# Antibody replacements against a lipocalin-like protein

The target is a lipocalin-like domain-containing protein from the Chryseobacterium group, possibly just one domain of it.

Target (residues unprefixed): MKTITNSLIAGLFLSSLFCFSQETTNPLANTQWKGVASIPTPAEVIFRFNTDDLDLLYQGNVIEKMKYSFTDQGTLKLVKIEGNSPCDSKDEGLYKYQIANDTLTFIIMNDNCGERQAAFDGNGYKKVVAGMAE

Starting antibody Fv (heavy chain H: and light chain L:, each numbered sequentially): VH: EVQLVESGGGLMRPGGSLKLSCAASGFTFSDYKMSWVRQTPEKRLEWVAYISDDGNIIYYADTEKGRFTISRDNAKNTLYLQLSSLKIEDTAMYYCVRESNDKYYTYYWGQGTSVTVSS VL: DIKMTQSPSSMYASLGERVTFTCKASQDVINGLSWFQQRPGKSPKTLIYRISNLDDGVPSRFSGSGSGQDYSLTISSLEYEDMGVYFCLQNLVKPSTFGGGTKLELK

This is the structural model for those sequences.
Amino acid sequence: MKTITNSLIAGLFLSSLFCFSQETTNPLANTQWKGVASIPTPAEVIFRFNTDDLDLLYQGNVIEKMKYSFTDQGTLKLVKIEGNSPCDSKDEGLYKYQIANDTLTFIIMNDNCGERQAAFDGNGYKKVVAGMAE
Amino acid sequence: EVQLVESGGGLMRPGGSLKLSCAASGFTFSDYKMSWVRQTPEKRLEWVAYISDDGNIIYYADTEKGRFTISRDNAKNTLYLQLSSLKIEDTAMYYCVRESNDKYYTYYWGQGTSVTVSS
Amino acid sequence: DIKMTQSPSSMYASLGERVTFTCKASQDVINGLSWFQQRPGKSPKTLIYRISNLDDGVPSRFSGSGSGQDYSLTISSLEYEDMGVYFCLQNLVKPSTFGGGTKLELK
Repeated sequence: MKTITNSLIAGLFLSSLFCFSQETTNPLANTQWKGVASIPTPAEVIFRFNTDDLDLLYQGNVIEKMKYSFTDQGTLKLVKIEGNSPCDSKDEGLYKYQIANDTLTFIIMNDNCGERQAAFDGNGYKKVVAGMAE
Repeated sequence: EVQLVESGGGLMRPGGSLKLSCAASGFTFSDYKMSWVRQTPEKRLEWVAYISDDGNIIYYADTEKGRFTISRDNAKNTLYLQLSSLKIEDTAMYYCVRESNDKYYTYYWGQGTSVTVSS
Repeated sequence: DIKMTQSPSSMYASLGERVTFTCKASQDVINGLSWFQQRPGKSPKTLIYRISNLDDGVPSRFSGSGSGQDYSLTISSLEYEDMGVYFCLQNLVKPSTFGGGTKLELK
């Protein structure tokens, strides 16, 4: 009886370790990226990735909020939550992304919203370091 | 035909409470963001509160934060504004406003309901 | 919050005159700029959205322009029914904010 109880405790601990490994699948969470985007004319913006949504900031203000997630292949999926764009909240945007040398780049795969495509079609966005991003 | 009909206004003393309602018809209410906008006796327009189509995103004007609560019932096609701790400065005509949605960037205004706060 | 400034607070014009209203934002509002007309005793009515697009039923004598922080509404030839107060609004950033309005009166 007691030997079985010890095995159950060990099994529960391993389940907790497995849950922690899923947090490493979102390299964008709690990051910010600064660069020039077309909105609709070129302007400096920040892409702020929260835990499960994404803010587009212009001059310190959120101008678009999106839900973001990843497909099984690691493709970024975007859905408008709120903002002044003409994007339909039912339309999904699909983007490949790359992070290299603290630079985030997007490559459009499929998106029916032209204004979102334009905003994400920049020459790369530099990672913002907290306290120095001002 | 799009209709927004506000109700629940009246004469109140300072510190009182009122609940304003806006009955919507002639459009799919759950597809639209909604706002309350008030017009002071001096004719200034002041945005008061905003609520997203699903009710999950809410914004208030800085001066009304903590005293007013916006809500919506999409099953009843009704927008609400709970006014609490009323001040003389809250005296205004309160308008229900249908905000733009994903396709249409124009606003539709109700006829308003009057709130008067005096001692 | 983005502050919207309209001046003057009132103006006088004659029938047939070209009238221009101005609105200044404390920051760039991109395409999030609308204009409203309030006739005496009526609720506000949308004239223009996204800087320059006329709302349905708005006469073609109305036009909007501007960019960055500076925006204008123009009536090409003033008509009697155009008397009232004109407001701008930014809706790029929540909370949305109105200008103080400009009252148009007949000379």

All structures and binding outcomes here are computed predictions, not measurements.

## Trial 1

Problem: The replacements are K to V at position H:33, K to R at H:103, Y to K at H:104 and N to Y at L:31. H:K33 grazes E82, L:N31 grazes P40 and N84, and the others lack steady contacts. How does the variant compare with the start?

Solution: By the model, it is far more likely to bind and becomes the current lead. H:R103 forms a salt bridge with E115 and a backbone hydrogen bond with P86, while L:Y31 rests against P40, P86 and E115. H:V33 and H:K104 have no steady contacts. Charge pairing and an aromatic ring against prolines plausibly help, though neither is isolated.

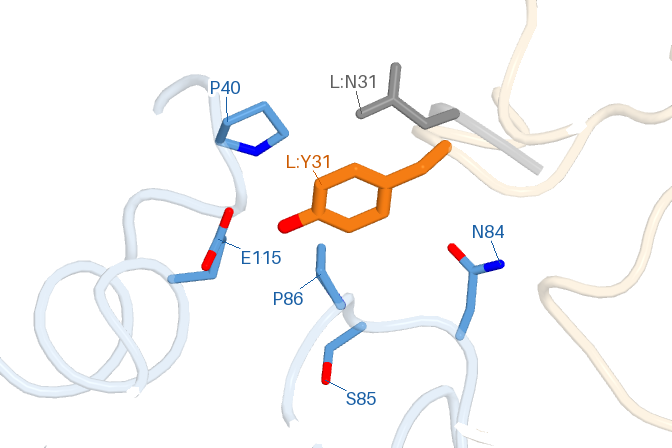
N to Y at L:31 beside P40, P86 and E115, with the old side chain gray, the new orange and target residues blue. Dashes in these pictures mark polar contacts in a single prediction; the text goes by what most predictions agree on, which may be fewer bonds.

## Trial 2

Problem: L:Y31 covers P40, P86 and E115, and L:L92 contacts I63 and N84. What follows from Y to D at position L:31 and L to G at L:92?

Solution: Predicted binding becomes far less likely, and no reliable pose emerges. Both replacements remove nonpolar surface, and aspartate may also repel E115.

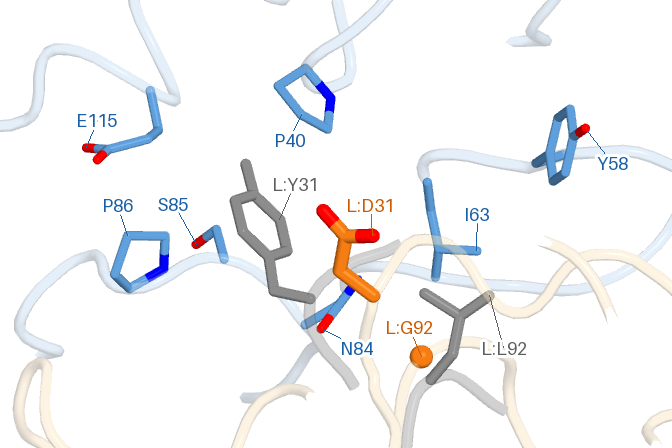
Y to D at L:31 and L to G at L:92, near P40, I63 and P86.

## Trial 3

Problem: Consider T to S at position H:106, Y to P at L:31 and S to M at L:96. Only L:Y31 has steady contacts, with P40, P86 and E115. What happens?

Solution: The model finds binding far less likely and cannot place the antibody confidently. Proline may lose the ring's contacts and distort the loop, though the other replacements could contribute.

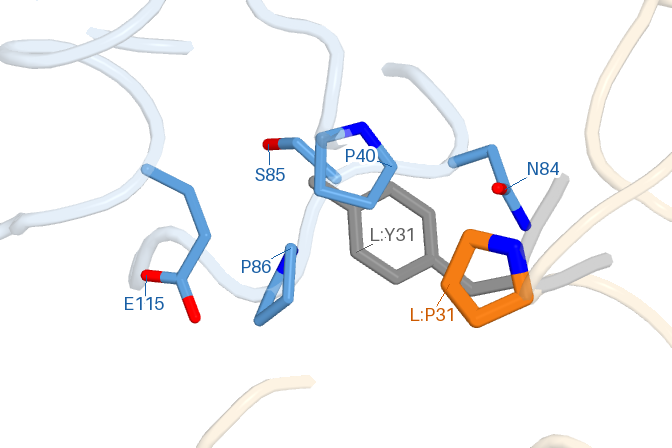
Y to P at L:31, overlaid on the earlier pose near P40, P86 and E115.

## Trial 4

Problem: H:D53 brushes S89, H:R103 engages P86 and E115, and L:N91 hydrogen-bonds to N84. What do D to E at position H:53, R to F at H:103 and N to F at L:91 do?

Solution: They make binding far less likely, by the model, leaving the pose uncertain. Phenylalanine can supply neither the salt bridge nor the side-chain hydrogen bond, which may explain the drop.

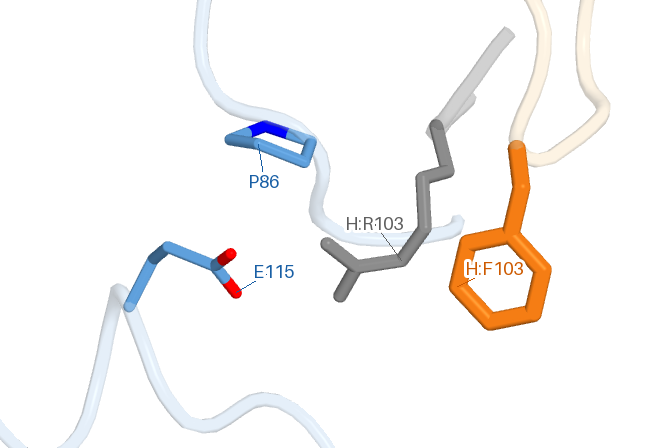
R to F at H:103, overlaid on the earlier pose near P86 and E115.

## Trial 5

Problem: H:E99 has no steady contact, and L:N91 hydrogen-bonds to N84. How do E to I at position H:99 and N to D at L:91 fare?

Solution: The variant is more likely to bind, by the model, and becomes the current lead. L:D91 keeps the bond and adds packing against N84. H:I99 has no steady contact, but H:N101 gains backbone bonds to S89, suggesting that the heavy-chain loop settles differently.

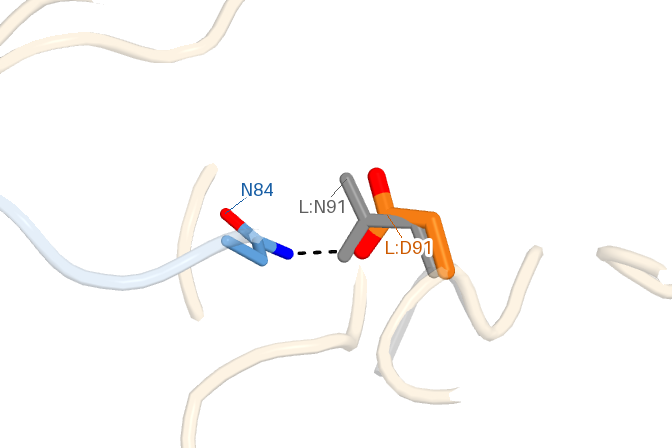
N to D at L:91 beside N84.

## Trial 6

Problem: H:Y50 lies against E82, H:Y105 against G83 and N84, and L:Y31 against P40, S85 and P86. What comes of Y to Q at position H:50, Y to D at H:105 and Y to F at L:31?

Solution: The model rates binding less likely. H:Q50 only skims E82, H:D105 only skims N84, and L:F31 retains just P40. Thinner coverage of the G83–P86 stretch is a plausible cause.

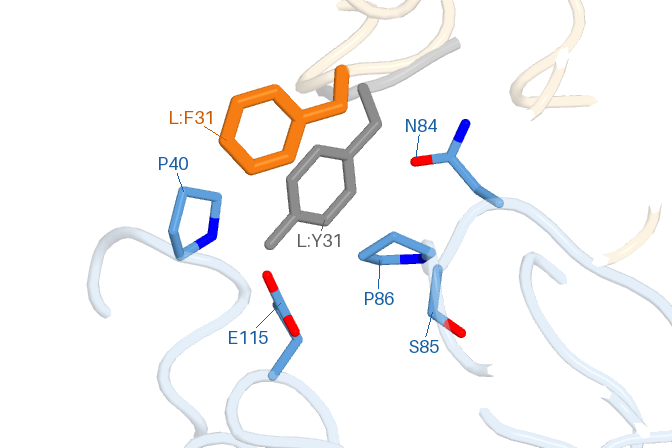
Y to F at L:31 near P40, S85 and P86.

## Trial 7

Problem: Take Y to W at position H:50, D to R at H:102, I to Q at L:30 and D to Y at L:91. The old residues contact, respectively, E82, the like-charged D88, I39 with Y58, and N84. What results?

Solution: Binding is predicted to be far less likely. H:W50 still meets E82, and H:R102 pairs with D88 but approaches the positive K90. L:Q30 bonds to T41's backbone but leaves Y58, and L:Y91 loses the hydrogen bond to N84. The new polar contacts apparently cannot offset these changes.

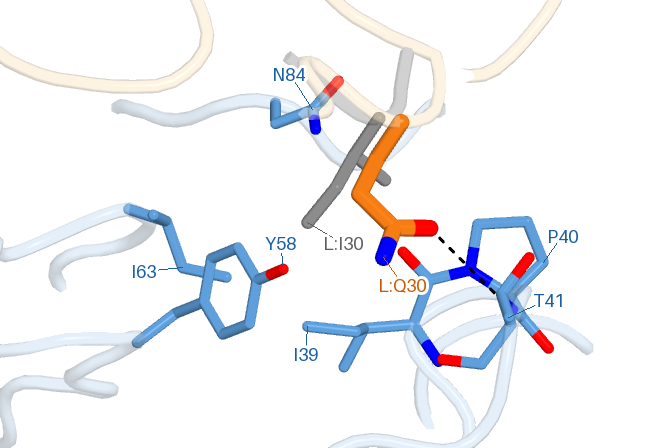
I to Q at L:30 near I39, P40, T41 and Y58.

## Trial 8

Problem: H:Y50 leans on E82, and L:D91 hydrogen-bonds to N84. What is the effect of Y to N at position H:50 and D to A at L:91?

Solution: The modelled likelihood of binding is about unchanged, so the current lead stays. H:N50 hydrogen-bonds to E82, L:A91 hardly reaches N84, and H:V33 now contacts E82. Neither old side chain seems essential, although gains and losses may cancel.

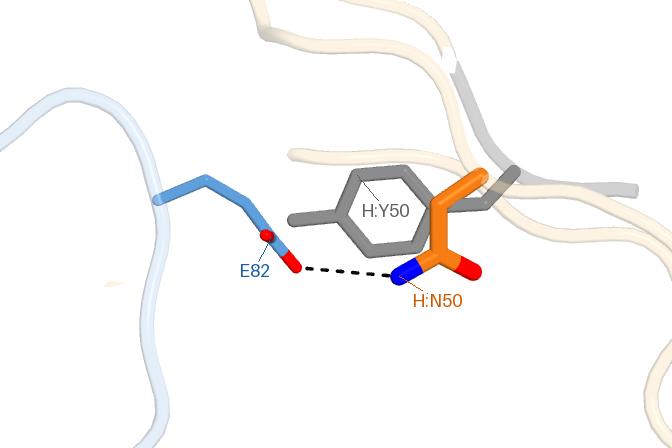
Y to N at H:50 beside E82.

## Trial 9

Problem: H:D102 sits against D88, while H:R103 engages P86 and E115. How do D to S at position H:102 and R to N at H:103 compare?

Solution: This pair is far less likely to bind, by the model. Both new residues merely graze the loop around P86–D88. Losing arginine's reach and charge probably outweighs any relief of repulsion at D88.

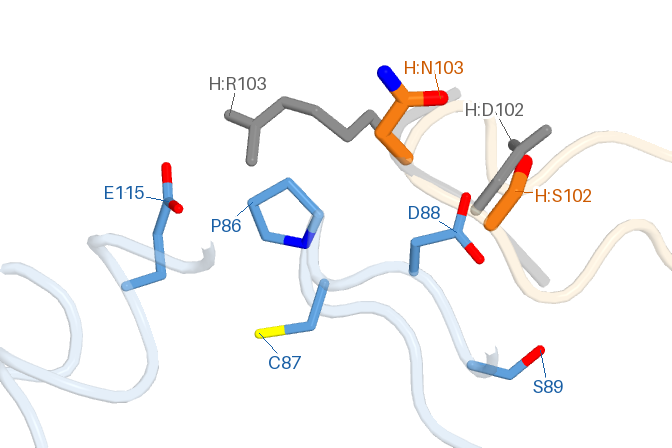
D to S at H:102 and R to N at H:103, near P86, D88 and E115.

## Trial 10

Problem: H:I57 contacts K65, H:N101 hydrogen-bonds to K80, I81 and S89, L:I30 contacts I39 and Y58, and L:L92 contacts I63. What about I to T at position H:57, N to Y at H:101, I to P at L:30 and L to I at L:92?

Solution: The model makes binding far less likely, with no dependable pose. Tyrosine may be too bulky for asparagine's hydrogen-bond network, but all four replacements alter contacting residues.

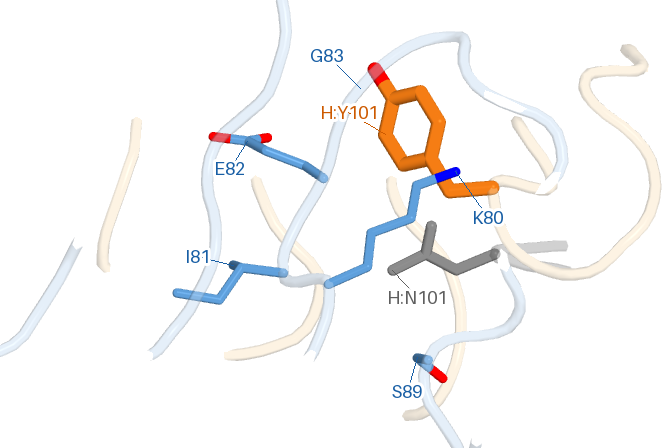
N to Y at H:101 near K80, I81 and S89.

## Trial 11

Problem: H:D31 forms a salt bridge with K90, H:Y50 contacts E82, and H:I57 contacts K65. What follows from D to G at position H:31, Y to V at H:50 and I to V at H:57?

Solution: The model judges this variant more likely to bind, making it the current lead. H:G31 and H:V50 lack steady contacts, but H:V57 meets both K65 and I81. H:V33 gains E82, L:R50 another bond to N84, and L:L92 gains Y58. Smaller side chains may let the surfaces fit better.

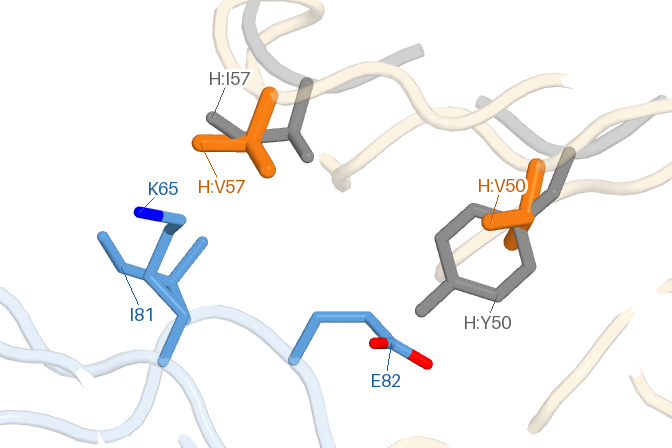
I to V at H:57 and Y to V at H:50, near K65, I81 and E82.

## Trial 12

Problem: H:V50 has no steady contact, and H:V57 touches K65 and I81. What do V to Y at position H:50 and V to I at H:57 do?

Solution: Binding becomes less likely, by the model. H:Y50 hydrogen-bonds to E82, but H:I57 only brushes its partners and H:V33 loses E82. Added bulk here may hold the surfaces apart.

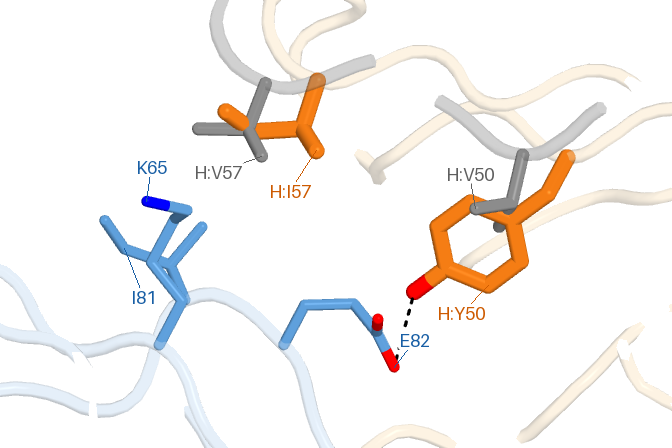
V to I at H:57 and V to Y at H:50, near K65, I81 and E82.

## Trial 13

Problem: H:V57 contacts K65 and I81, and L:I30 contacts I39 and Y58. How do V to I at position H:57 and I to L at L:30 fare?

Solution: The prediction is that binding is less likely. Both positions keep their partners, so their contacts do not explain the result, though L:R50 loses a bond to S85's backbone.

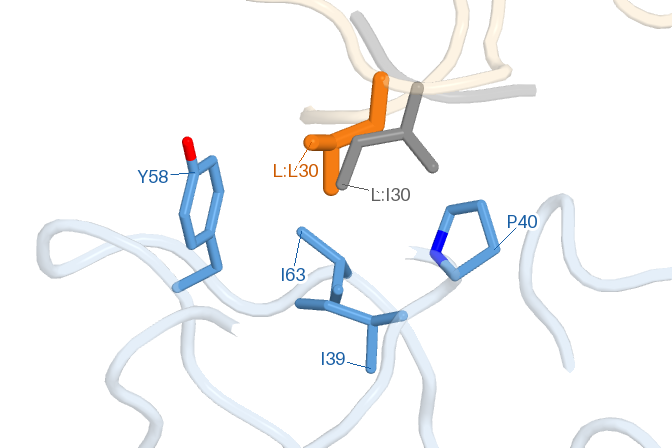
I to L at L:30 near I39 and Y58.

## Trial 14

Problem: L:Y31 covers P40, S85 and P86, and L:D91 hydrogen-bonds to N84. What comes of Y to E at position L:31 and D to S at L:91?

Solution: The model considers binding far less likely. L:E31 scarcely reaches P40 and N84, and L:S91 only grazes N84. Since alanine at L:91 was tolerated in trial 8, losing the ring is the likelier cause.

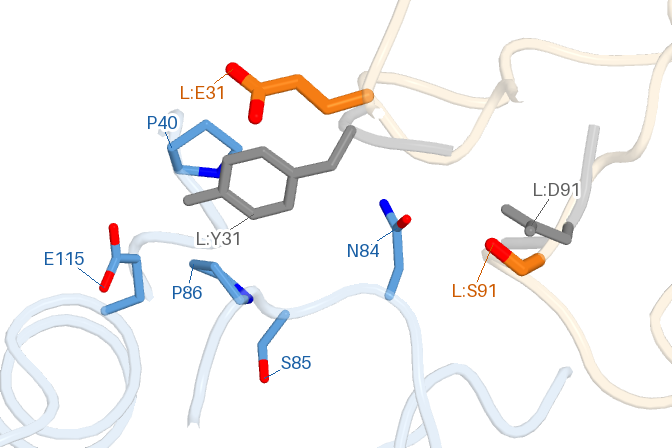
Y to E at L:31 and D to S at L:91, near P40, N84 and P86.

## Trial 15

Problem: H:S52 grazes I81, while L:R50 hydrogen-bonds to N84 and S85, contacts P86 and lies near K80. What happens with S to K at position H:52 and R to K at L:50?

Solution: The variant is far less likely to bind, by the model. L:K50 keeps its N84 bonds but loses the one to S85. H:K52 presses on I81, and H:V57 loses both partners, so crowding may contribute.

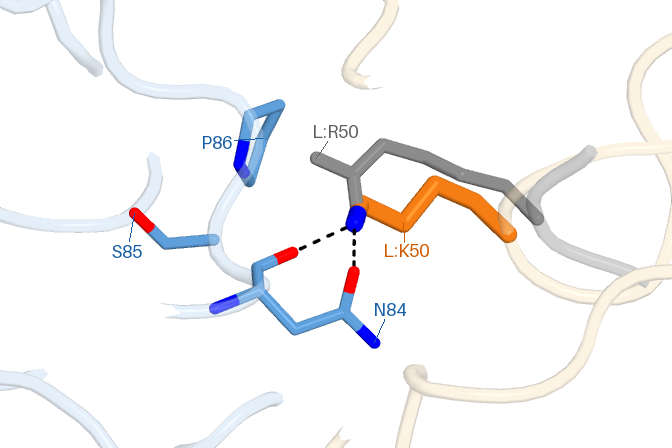
R to K at L:50 beside N84, S85 and P86.

## Trial 16

Problem: H:N101 hydrogen-bonds to K80, I81 and S89, and L:Y31 covers P40, S85 and P86. What do N to H at position H:101 and Y to V at L:31 do?

Solution: Modelled binding is far less likely. H:H101 only brushes D88, L:V31 keeps just P40, and H:R103 loses P86. The replacements probably loosen the hold on the K80–S89 stretch from two sides.

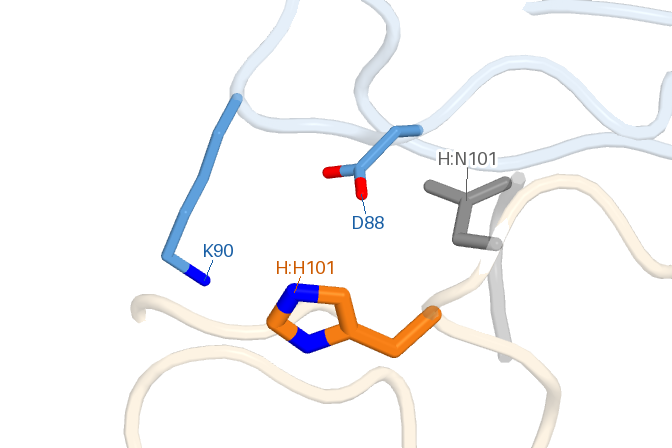
N to H at H:101 near D88 and K90, with the old binder overlaid on the new pose.

## Trial 17

Problem: H:G31 has no steady contact, H:V57 touches K65 and I81, and L:I30 touches I39 and Y58. What results from G to D at position H:31, V to I at H:57 and I to L at L:30?

Solution: By the model, binding is less likely. H:D31 regains its salt bridge with K90, and the others keep their partners. The contacts leave the decline unexplained, but the bridge does not rescue the pair from trial 13.

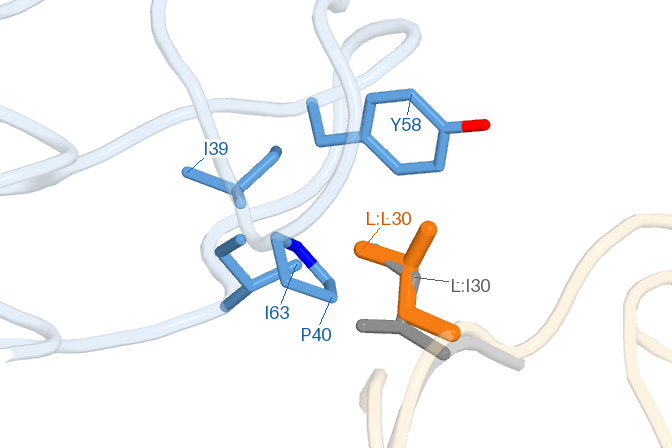
I to L at L:30 beside I39 and Y58.

## What this target wants

The best design combines the replacements from trials 1, 5 and 11. It has a confidently predicted interface and is far more likely to bind than the start, by the model.

Final design: VH: EVQLVESGGGLMRPGGSLKLSCAASGFTFSGYVMSWVRQTPEKRLEWVAVISDDGNVIYYADTEKGRFTISRDNAKNTLYLQLSSLKIEDTAMYYCVRISNDRKYTYYWGQGTSVTVSS VL: DIKMTQSPSSMYASLGERVTFTCKASQDVIYGLSWFQQRPGKSPKTLIYRISNLDDGVPSRFSGSGSGQDYSLTISSLEYEDMGVYFCLQDLVKPSTFGGGTKLELK

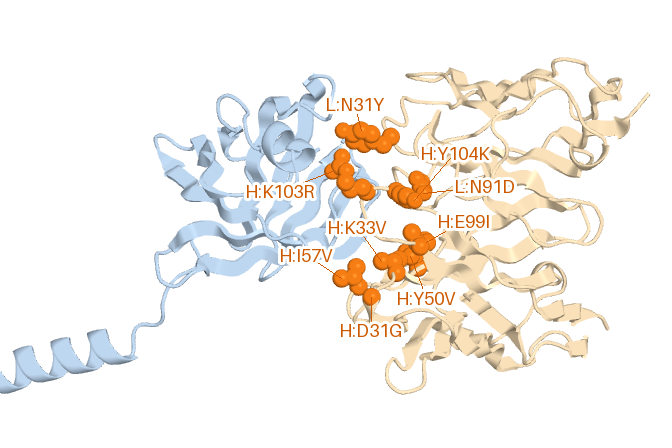
The final complex, with the target pale blue, the binder pale orange and side chains that differ from the start as orange spheres.

Because replacements came in groups, individual roles remain inferences. The predictions favor a close hold on K80–S89: asparagine at H:101 for hydrogen bonds, arginine at H:103 to reach E115, tyrosine at L:31 across P40 and P86, and arginine at L:50 along N84 and S85. H:Y105 and L:K94 supply polar partners for E82.

Around this core, they favor nonpolar L:I30 and L:L92 against I39, Y58 and I63, and compact valines at H:50 and H:57. They disfavor acidic or small residues at L:31, rings at H:101 and loss of charge at H:103. They also give no reason to chase salt bridges with D88 or K90 at the expense of fit.